Designing a minibinder for 5 nucleotidase deoxy cytosolic type C

Our target is 5 nucleotidase deoxy cytosolic type C.

Here is the target's sequence: MTRDHRKILYIDLDNTMVDFGHRIEGLDPVVVDKYRGRMDEAPGIFALMRSMPGAIEAFTELSALFDTYLLSTAPWRNPSGWQHKVEWVHEHLGGEEDSPAYKRLILTHHKDLNRGDFLVDDRPNNGAERFEGEWIHFGSDRFPDWAAVLNYLRERA

And here is the 68-residue minibinder we start from: GDKLTGAEDAGLLAIQPETLEPEARRAYNRWFDVFVFGDASVDFTPADVRILRRALRRHRREQRRARR

A model of the two together, with the target as the first chain:
């Protein structure tokens, strides 16, 4: 298959590529109490997050098979989250022109405005619930981890 | 009552949801959406609380054995 005819794949960040829960676990309980129900508004919350198991390898493989983008919601009330999501992508996936992630990060509150064939996402929010392609529900019974998602998508490239 | 305590919330954050049985993982994901993002569309129920308390007890037991 040529690059011009590749199916379009979107991959979410939070709890799909990036381990948000692990980041919160390391926080001071006072901070957790203060930002309960709005943890994405905690200053610096998106800094220094580790990857989900197998996520980096999966992104690399899928970028060779699909026209692949990261499709994430950045926190409306926390500008540092916008900066830190870009920095995470540069650090873990590469920021230079030879990186499969180069200029392929989309930050939006309207995921459904992005046409494509597949969306790997753990939550039906911010327009993901209206995505017109196929939603691959990361963390579901059918797709509990990156191994399951990879097995499914390899057959559909 | 039928609501998780702050200590229970903290304990749940230490659990990797992919290690949970499917029913517990679904309850965990609903809890996470409410606890982290305040998602009002999520139906997080007393049944979910009971499921998560069992998962938390199991996790704590496993952590004690790993430290021995």
């Amino acid at each position: 298959m040529t690059r011009d005819h590749r199916k379009i794949l979107y991959i979410d960040l939070d709890n799909t590529m990036v381990d948000f829960g692990h980041r919160i676990e390391g926080l001071d309980p006072v901070v957790v109490d203060k930002y309960r129900g709005r943890m994405d508004e905690a200053p610096g919350i998106f800094a220094l997050m580790r990857s989900m198991p197998g996520a980096i390898e999966a992104f690399t493989e899928l970028s060779a098979l699909f026209d692949t983008y990261l499709l994430s919601t950045a926190p409306w009330r926390n500008p540092s989250g916008w900066q830190h999501k870009v920095e995470w992508v540069h650090e873990h996936l590469g920021g230079e022109e030879d990186s499969p992630a180069y200029k392929r990060l989309i930050l939006t509150h309207h995921k459904d405005l992005n046409r494509g064939d597949f969306l790997v996402d753990d939550r039906p929010n911010n327009g993901a619930e209206r995505f017109e392609g196929e939603w691959i529900h990361f963390g579901s019974d059918r797709f509990p981890d990156w191994a399951a998602v990879l097995n499914y998508l390899r057959e559909r490239a | 009552g039928d609501k998780l305590t702050g200590a229970e919330d903290a304990g749940l954050l230490a659990i990797q949801p992919e290690t949970l049985e499917p029913e517990a993982r679904r309850a965990y994901n609903r809890w996470f959406d409410v606890f982290v993002f305040g998602d009002a569309s999520v139906d997080f129920t007393p049944a979910d609380v009971r499921i998560l308390r069992r998962a938390l007890r199991r996790h704590r037991r496993e952590q004690r054995r790993a430290r021995r």

The structures are predictions, and every binding outcome is computed from them rather than measured.

We begin with D9T/F35Y/F37H, and the result is a predicted loss against the starting design, which serves as the reference. The binder gives up a negative charge in its first helix, and two phenylalanines in its second helix become more polar rings. Neither design can be placed reliably on the target, so contacts cannot explain the loss, and we cannot assign it to any one substitution.

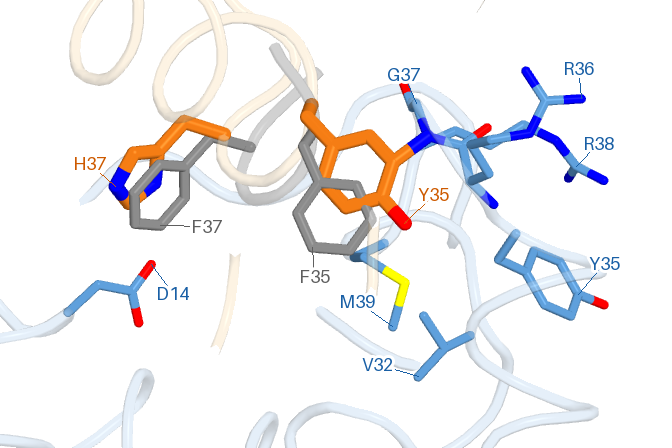
F35Y and F37H are shown near target Val32, Arg36 and Met39, with the old binder laid onto the new pose, old side chains in gray, new ones in orange and target residues in blue. Dashes in these pictures mark polar contacts in a single prediction; the text follows the consensus of the predictions, so the two can differ.

The next variant, L13H/F37Q/D39S, is also expected to hurt. It trades a hydrophobic side chain in each helix for a polar one and removes an acid from the loop after the second helix. Less nonpolar surface to bury is a possible reason, but the binding pose is again uncertain and the substitutions are confounded. We keep the reference.

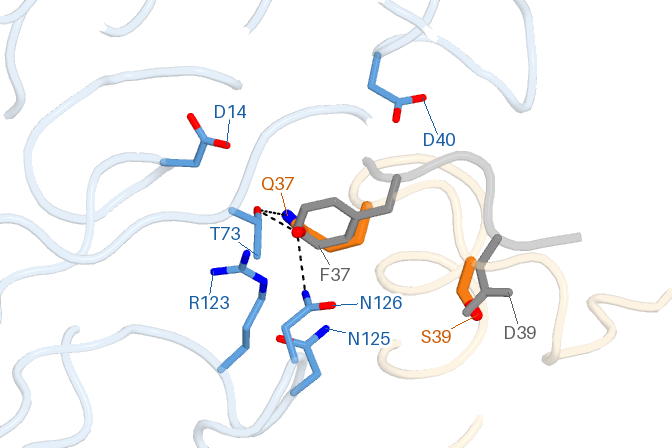
F37Q and D39S appear with target Asp40, Arg123 and Asn125, with the old binder laid onto the new pose.

F37T on its own gives a predicted loss. Threonine is much smaller than phenylalanine, and its branching next to the backbone makes it a less comfortable fit in the binder's second helix. We might infer that the ring is useful here, although we have no dependable contacts to check that against.

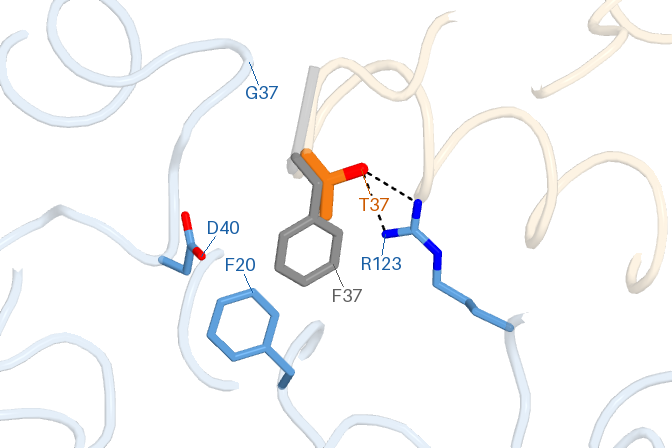
F37T is shown among target Phe20, Gly37, Asp40 and Arg123.

Over in the first helix, D9I is expected to hurt as well. A short acidic side chain becomes a branched hydrocarbon that cannot form a salt bridge. Perhaps the position needs its charge, but with neither complex modelled convincingly, that remains a guess.

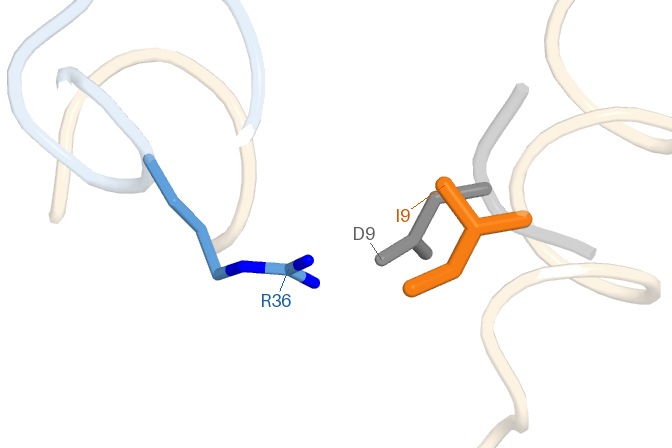
D9I is shown beside target Arg36.

Further along that helix we have L13V, another predicted loss. Valine is hydrophobic like leucine, but it has a shorter reach and is less inclined to form a helix. Either difference could matter, and there is no trustworthy pose to help us decide. The starting design is still the reference.

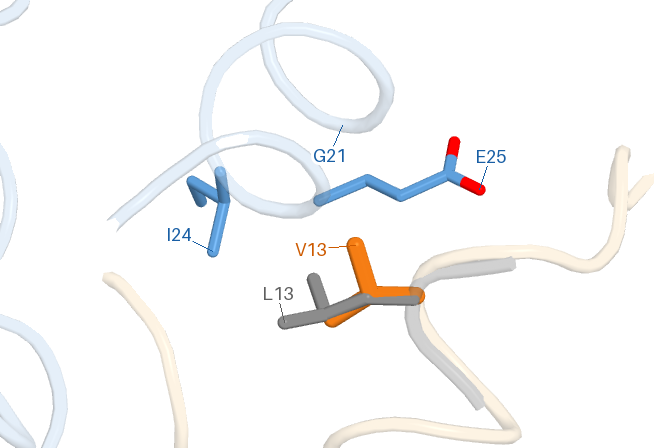
L13V appears with target Gly21, Ile24 and Glu25.

Now take E18A, in the loop between the first and second helices, which brings a large predicted gain. For the first time, the binder settles into a well-defined position on the target. Its Ala18 only grazes target Pro144 and Asp145, so the alanine's own packing is unlikely to account for so much. A more plausible reading is that the glutamate brought a negative charge too near target Asp145, and that removing it relieves the repulsion. We carry E18A forward, and this variant becomes the reference.

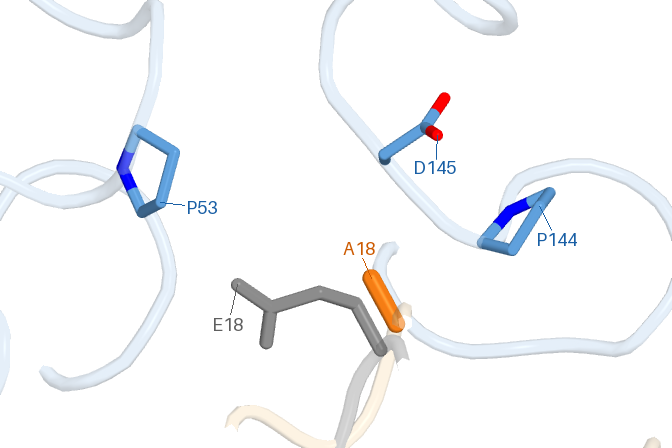
E18A is shown with target Pro53, Pro144 and Asp145.

From there, P22R/R25L/D39Q is expected to hurt badly. In the reference's second helix, Pro22 just brushes target Asp141 and Arg25 rests against target Pro144, while Asp39 in the following loop forms a salt bridge with target Arg123. The variant no longer has a reliable pose. Glutamine cannot supply the aspartate's charge, which offers one explanation, but the two helix substitutions may share the responsibility.

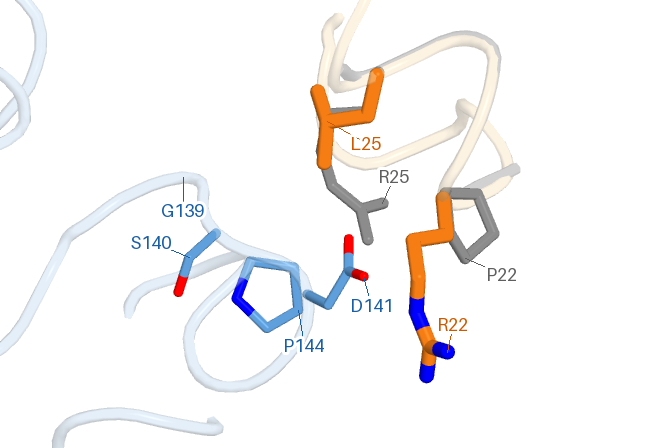
R25L and P22R are shown near target Gly139, Asp141 and Pro144, with the variant laid onto the earlier design's pose.

With F37Y, in the second helix, we get a predicted gain. Binder Phe37 lies against target Phe20, Asp40 and Arg123, and the tyrosine keeps the contacts with Phe20 and Arg123. A ring with a polar tip may suit a site that mixes aromatic and charged neighbors. No new hydrogen bond appears, however, so the contacts do not settle the reason. F37Y joins E18A in the reference.

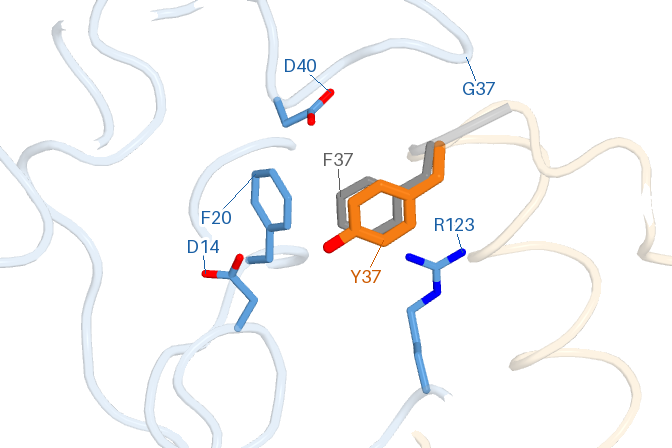
F37Y appears among target Asp14, Phe20, Asp40 and Arg123.

Next comes A14S/Q16P/D33R, a large predicted loss. Binder position 14, in the first helix, makes only glancing contact with target Glu25 as either residue. In the loop, binder Gln16 hydrogen-bonds to target Asp19 and leans on target Pro53, and proline keeps neither interaction. In the second helix, binder Asp33 pairs with target Arg123, whereas the arginine replacing it lies against target Pro124. The salt bridge from binder Asp39 to target Arg123 disappears too. Reversing a charge beside that arginine probably disturbs the whole patch, though we cannot separate this from the effect of the proline.

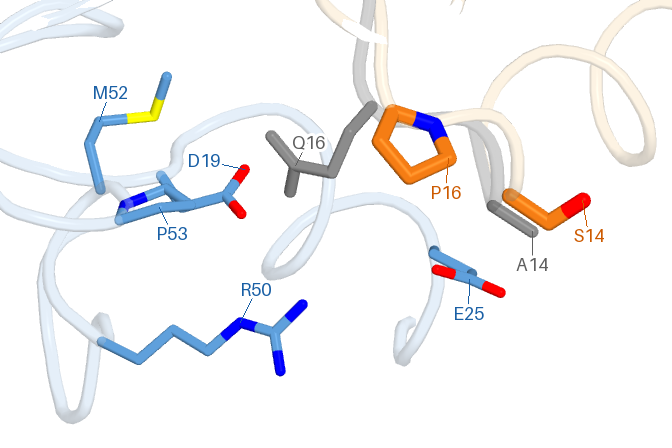
Q16P and A14S are shown with target Asp19, Glu25 and Pro53.

L13K/R26W/D39I is likewise expected to hurt a great deal. In the reference, binder Leu13 nestles against target Gly21, Ile24 and Glu25. Binder Arg26, in the second helix, forms a salt bridge with target Asp141, and binder Asp39 forms one with target Arg123. The variant puts a charge at the packing position and strips the charge from the other two, and it cannot be placed with confidence. Any of these changes could contribute.

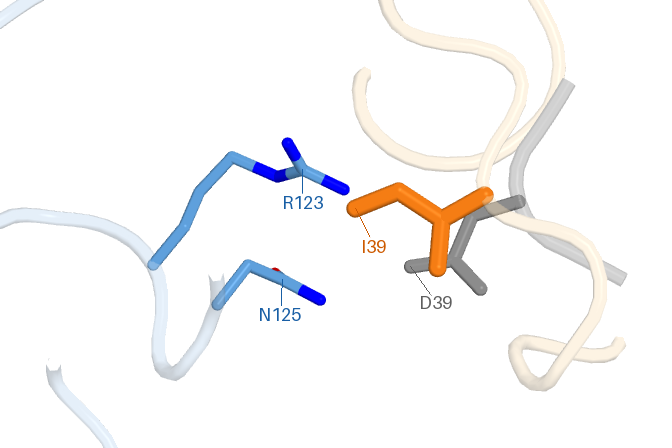
D39I is shown beside target Arg123 and Asn125, with the variant laid onto the earlier design's pose.

Back in the first helix, A10H is expected to help. Binder Ala10 has no consistent contact with the target. Histidine reaches far enough to lie against target Glu25 and hydrogen-bond to its backbone, and elsewhere binder Phe35 picks up a contact with target Met39. The combination of added reach and a polar ring seems the likely benefit. We add A10H to the reference.

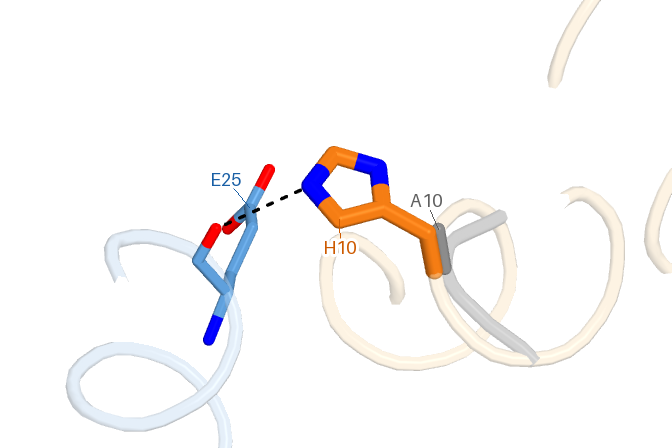
A10H is shown next to target Glu25.

At the same position, H10L produces a predicted loss. The leucine finds target Pro29 and Val32, but the histidine's packing and hydrogen bond with target Glu25 are gone. Since histidine fares better than both alanine and leucine, we can infer that its polar interaction is worth more here than bulk alone. His10 stays in the binder.

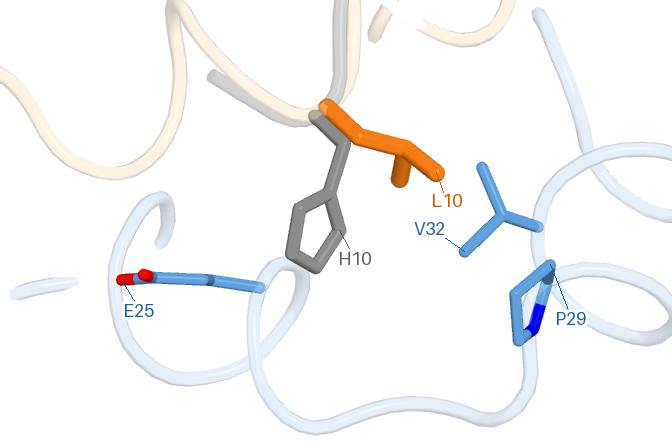
H10L appears with target Glu25, Pro29 and Val32.

The variant D9E/A14S/T19S comes out as a predicted gain. Binder position 9 forms a salt bridge with target Arg36 before and after, position 14 still only skims target Glu25, and position 19, in the loop, has no lasting contact either way. The longer glutamate might meet the arginine more comfortably, but the contacts do not explain the gain, and no substitution can take the credit alone. All three pass into the reference.

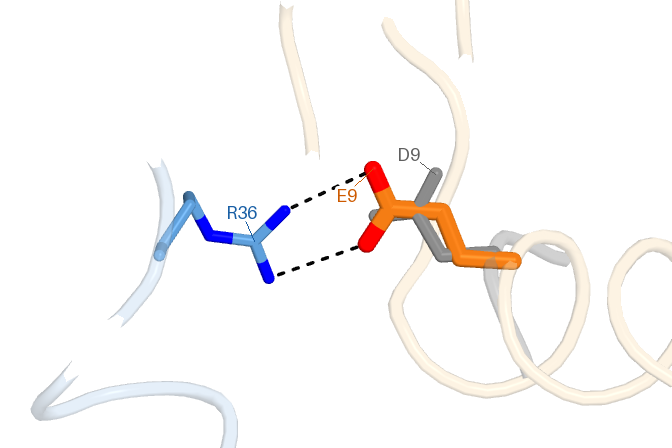
D9E is shown beside target Arg36.

Now consider L13A, which is expected to hurt. Alanine still touches target Ile24 and Glu25 but loses the leucine's contact with target Gly21. The effects spread, as binder Ser14 closes in on target Glu25 and binder Phe32 on target Ile24. Meanwhile binder Phe35, Val36 and Tyr37 lose their packing with target Met39, Ile24 and Phe20, respectively. This suggests that the leucine's bulk helps set how both helices sit on the target.

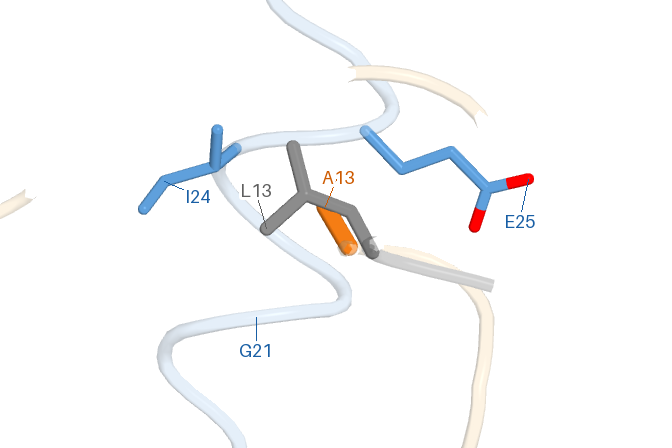
L13A is shown with target Gly21, Ile24 and Glu25.

For L13K by itself, the predicted loss is large. Where leucine fits against target Gly21, Ile24 and Glu25, lysine leaves the binder without a dependable pose. You might expect a lysine to welcome the nearby glutamate, but the cost of putting a charge against the nonpolar part of this target helix probably dominates. Valine, alanine and lysine have each now fallen short of leucine.

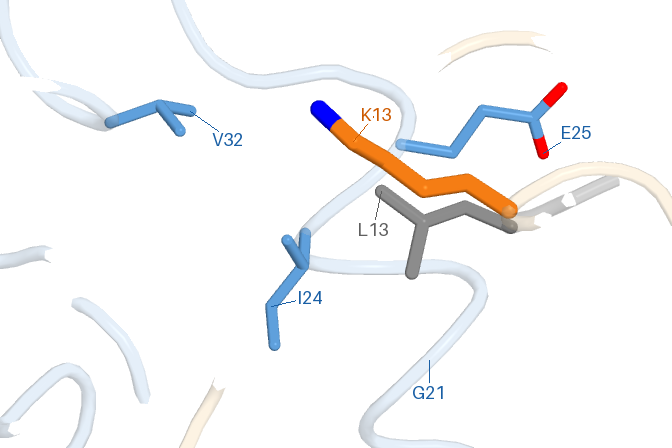
L13K appears near target Gly21, Ile24, Glu25 and Val32.

In the second helix, R26K is expected to hurt. Both side chains form a salt bridge with target Asp141, and binder Pro22 even gains packing against that aspartate, so the contacts offer no clear cause. Arginine's broad, flat charged group may engage a carboxylate better than lysine's amine does. The reference keeps its arginine.

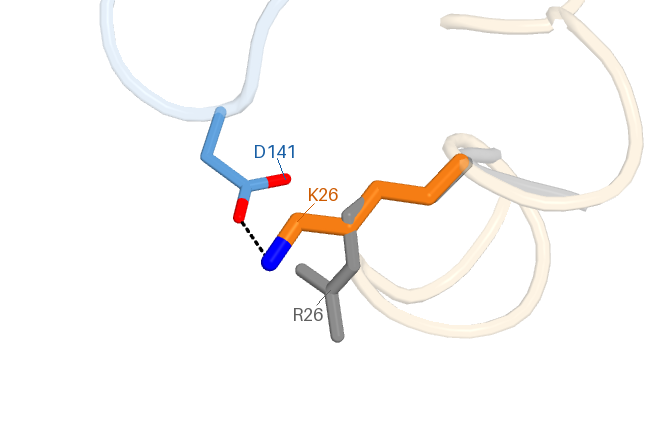
R26K is shown beside target Asp141.

Further down that helix, V36A leaves predicted binding about the same. Binder Val36 presses against target Phe20, Ile24 and Met39, while its backbone hydrogen-bonds to the backbone of target Arg38 and Met39. Alanine keeps those bonds and the packing with Met39, and binder Phe32 gains a contact with target Ile24. The backbone may be doing the main work here, with a neighbor compensating for the smaller side chain. The reference is unchanged.

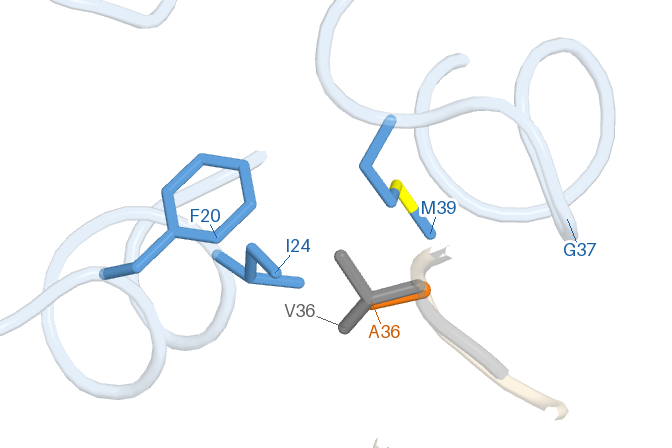
V36A is shown among target Phe20, Ile24, Gly37 and Met39.

Returning to the loop, A18E restores the starting residue, at a predicted loss. Where alanine lightly touches target Pro144 and Asp145, glutamate sits against Asp145, and binder Gln16 loses its packing with target Pro53. Finding the two acids together supports our earlier inference of repulsion. This time the pose survives, perhaps because the substitutions adopted since then help to hold it.

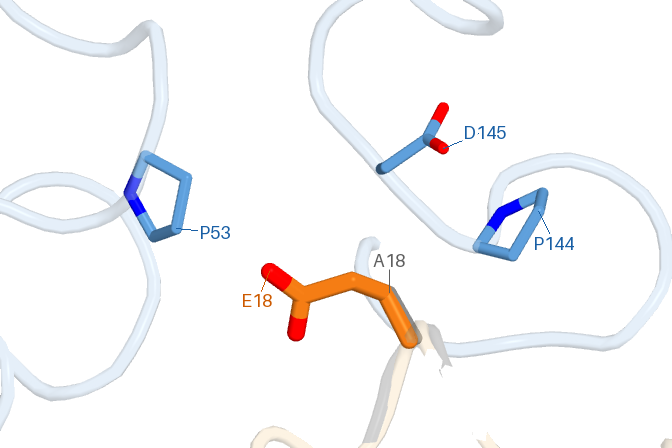
A18E appears with target Pro53, Pro144 and Asp145.

The best design in the series therefore carries D9E/A10H/A14S/E18A/T19S/F37Y. It shows a large predicted gain over the start, and its interface is modelled with confidence.

Here is its sequence: GDKLTGAEEHGLLSIQPASLEPEARRAYNRWFDVFVYGDASVDFTPADVRILRRALRRHRREQRRARR

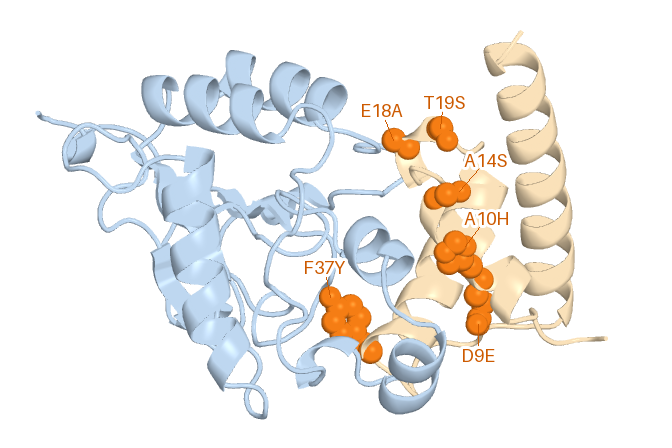
The whole final complex is shown with the target in pale blue, the binder in pale orange and the side chains that differ from the start as orange spheres.

So what does this target want from a binder? The predictions favor hydrophobic packing around target Phe20, Gly21, Ile24 and Met39, supplied by binder Leu13, Phe32, Phe35, Val36 and Tyr37. Leucine is the best of the residues tried at 13, and an aromatic ring, preferably tyrosine, is favored at 37. Position 36 tolerates alanine. Binder residues 35, 36 and 38 also make backbone hydrogen bonds to the target loop from Gly37 to Met39, so that backbone shape looks worth preserving.

Around this patch, the predictions favor complementary charges: an acid at binder position 9 for target Arg36, acids at 33 and 39 for target Arg123, and arginines at 25 and 26 for target Asp141. Hydrogen bonds complete the interface, from binder His10 to the backbone of target Glu25, from binder Gln16 to target Asp19, and from binder Asn29 to the backbone of target Gly139. Our evidence is weaker for binder positions 16, 25, 33, 35 and 39, which change only alongside others, and for 29, 32 and 38, which never change.

Finally, the predictions argue against shrinking binder Leu13 or giving it a charge, against leucine at 10, and even against lysine for arginine at 26. They also favor a small, neutral side chain over an acid at binder position 18, beside target Asp145, where a residue with very little contact can still have a large effect on predicted binding.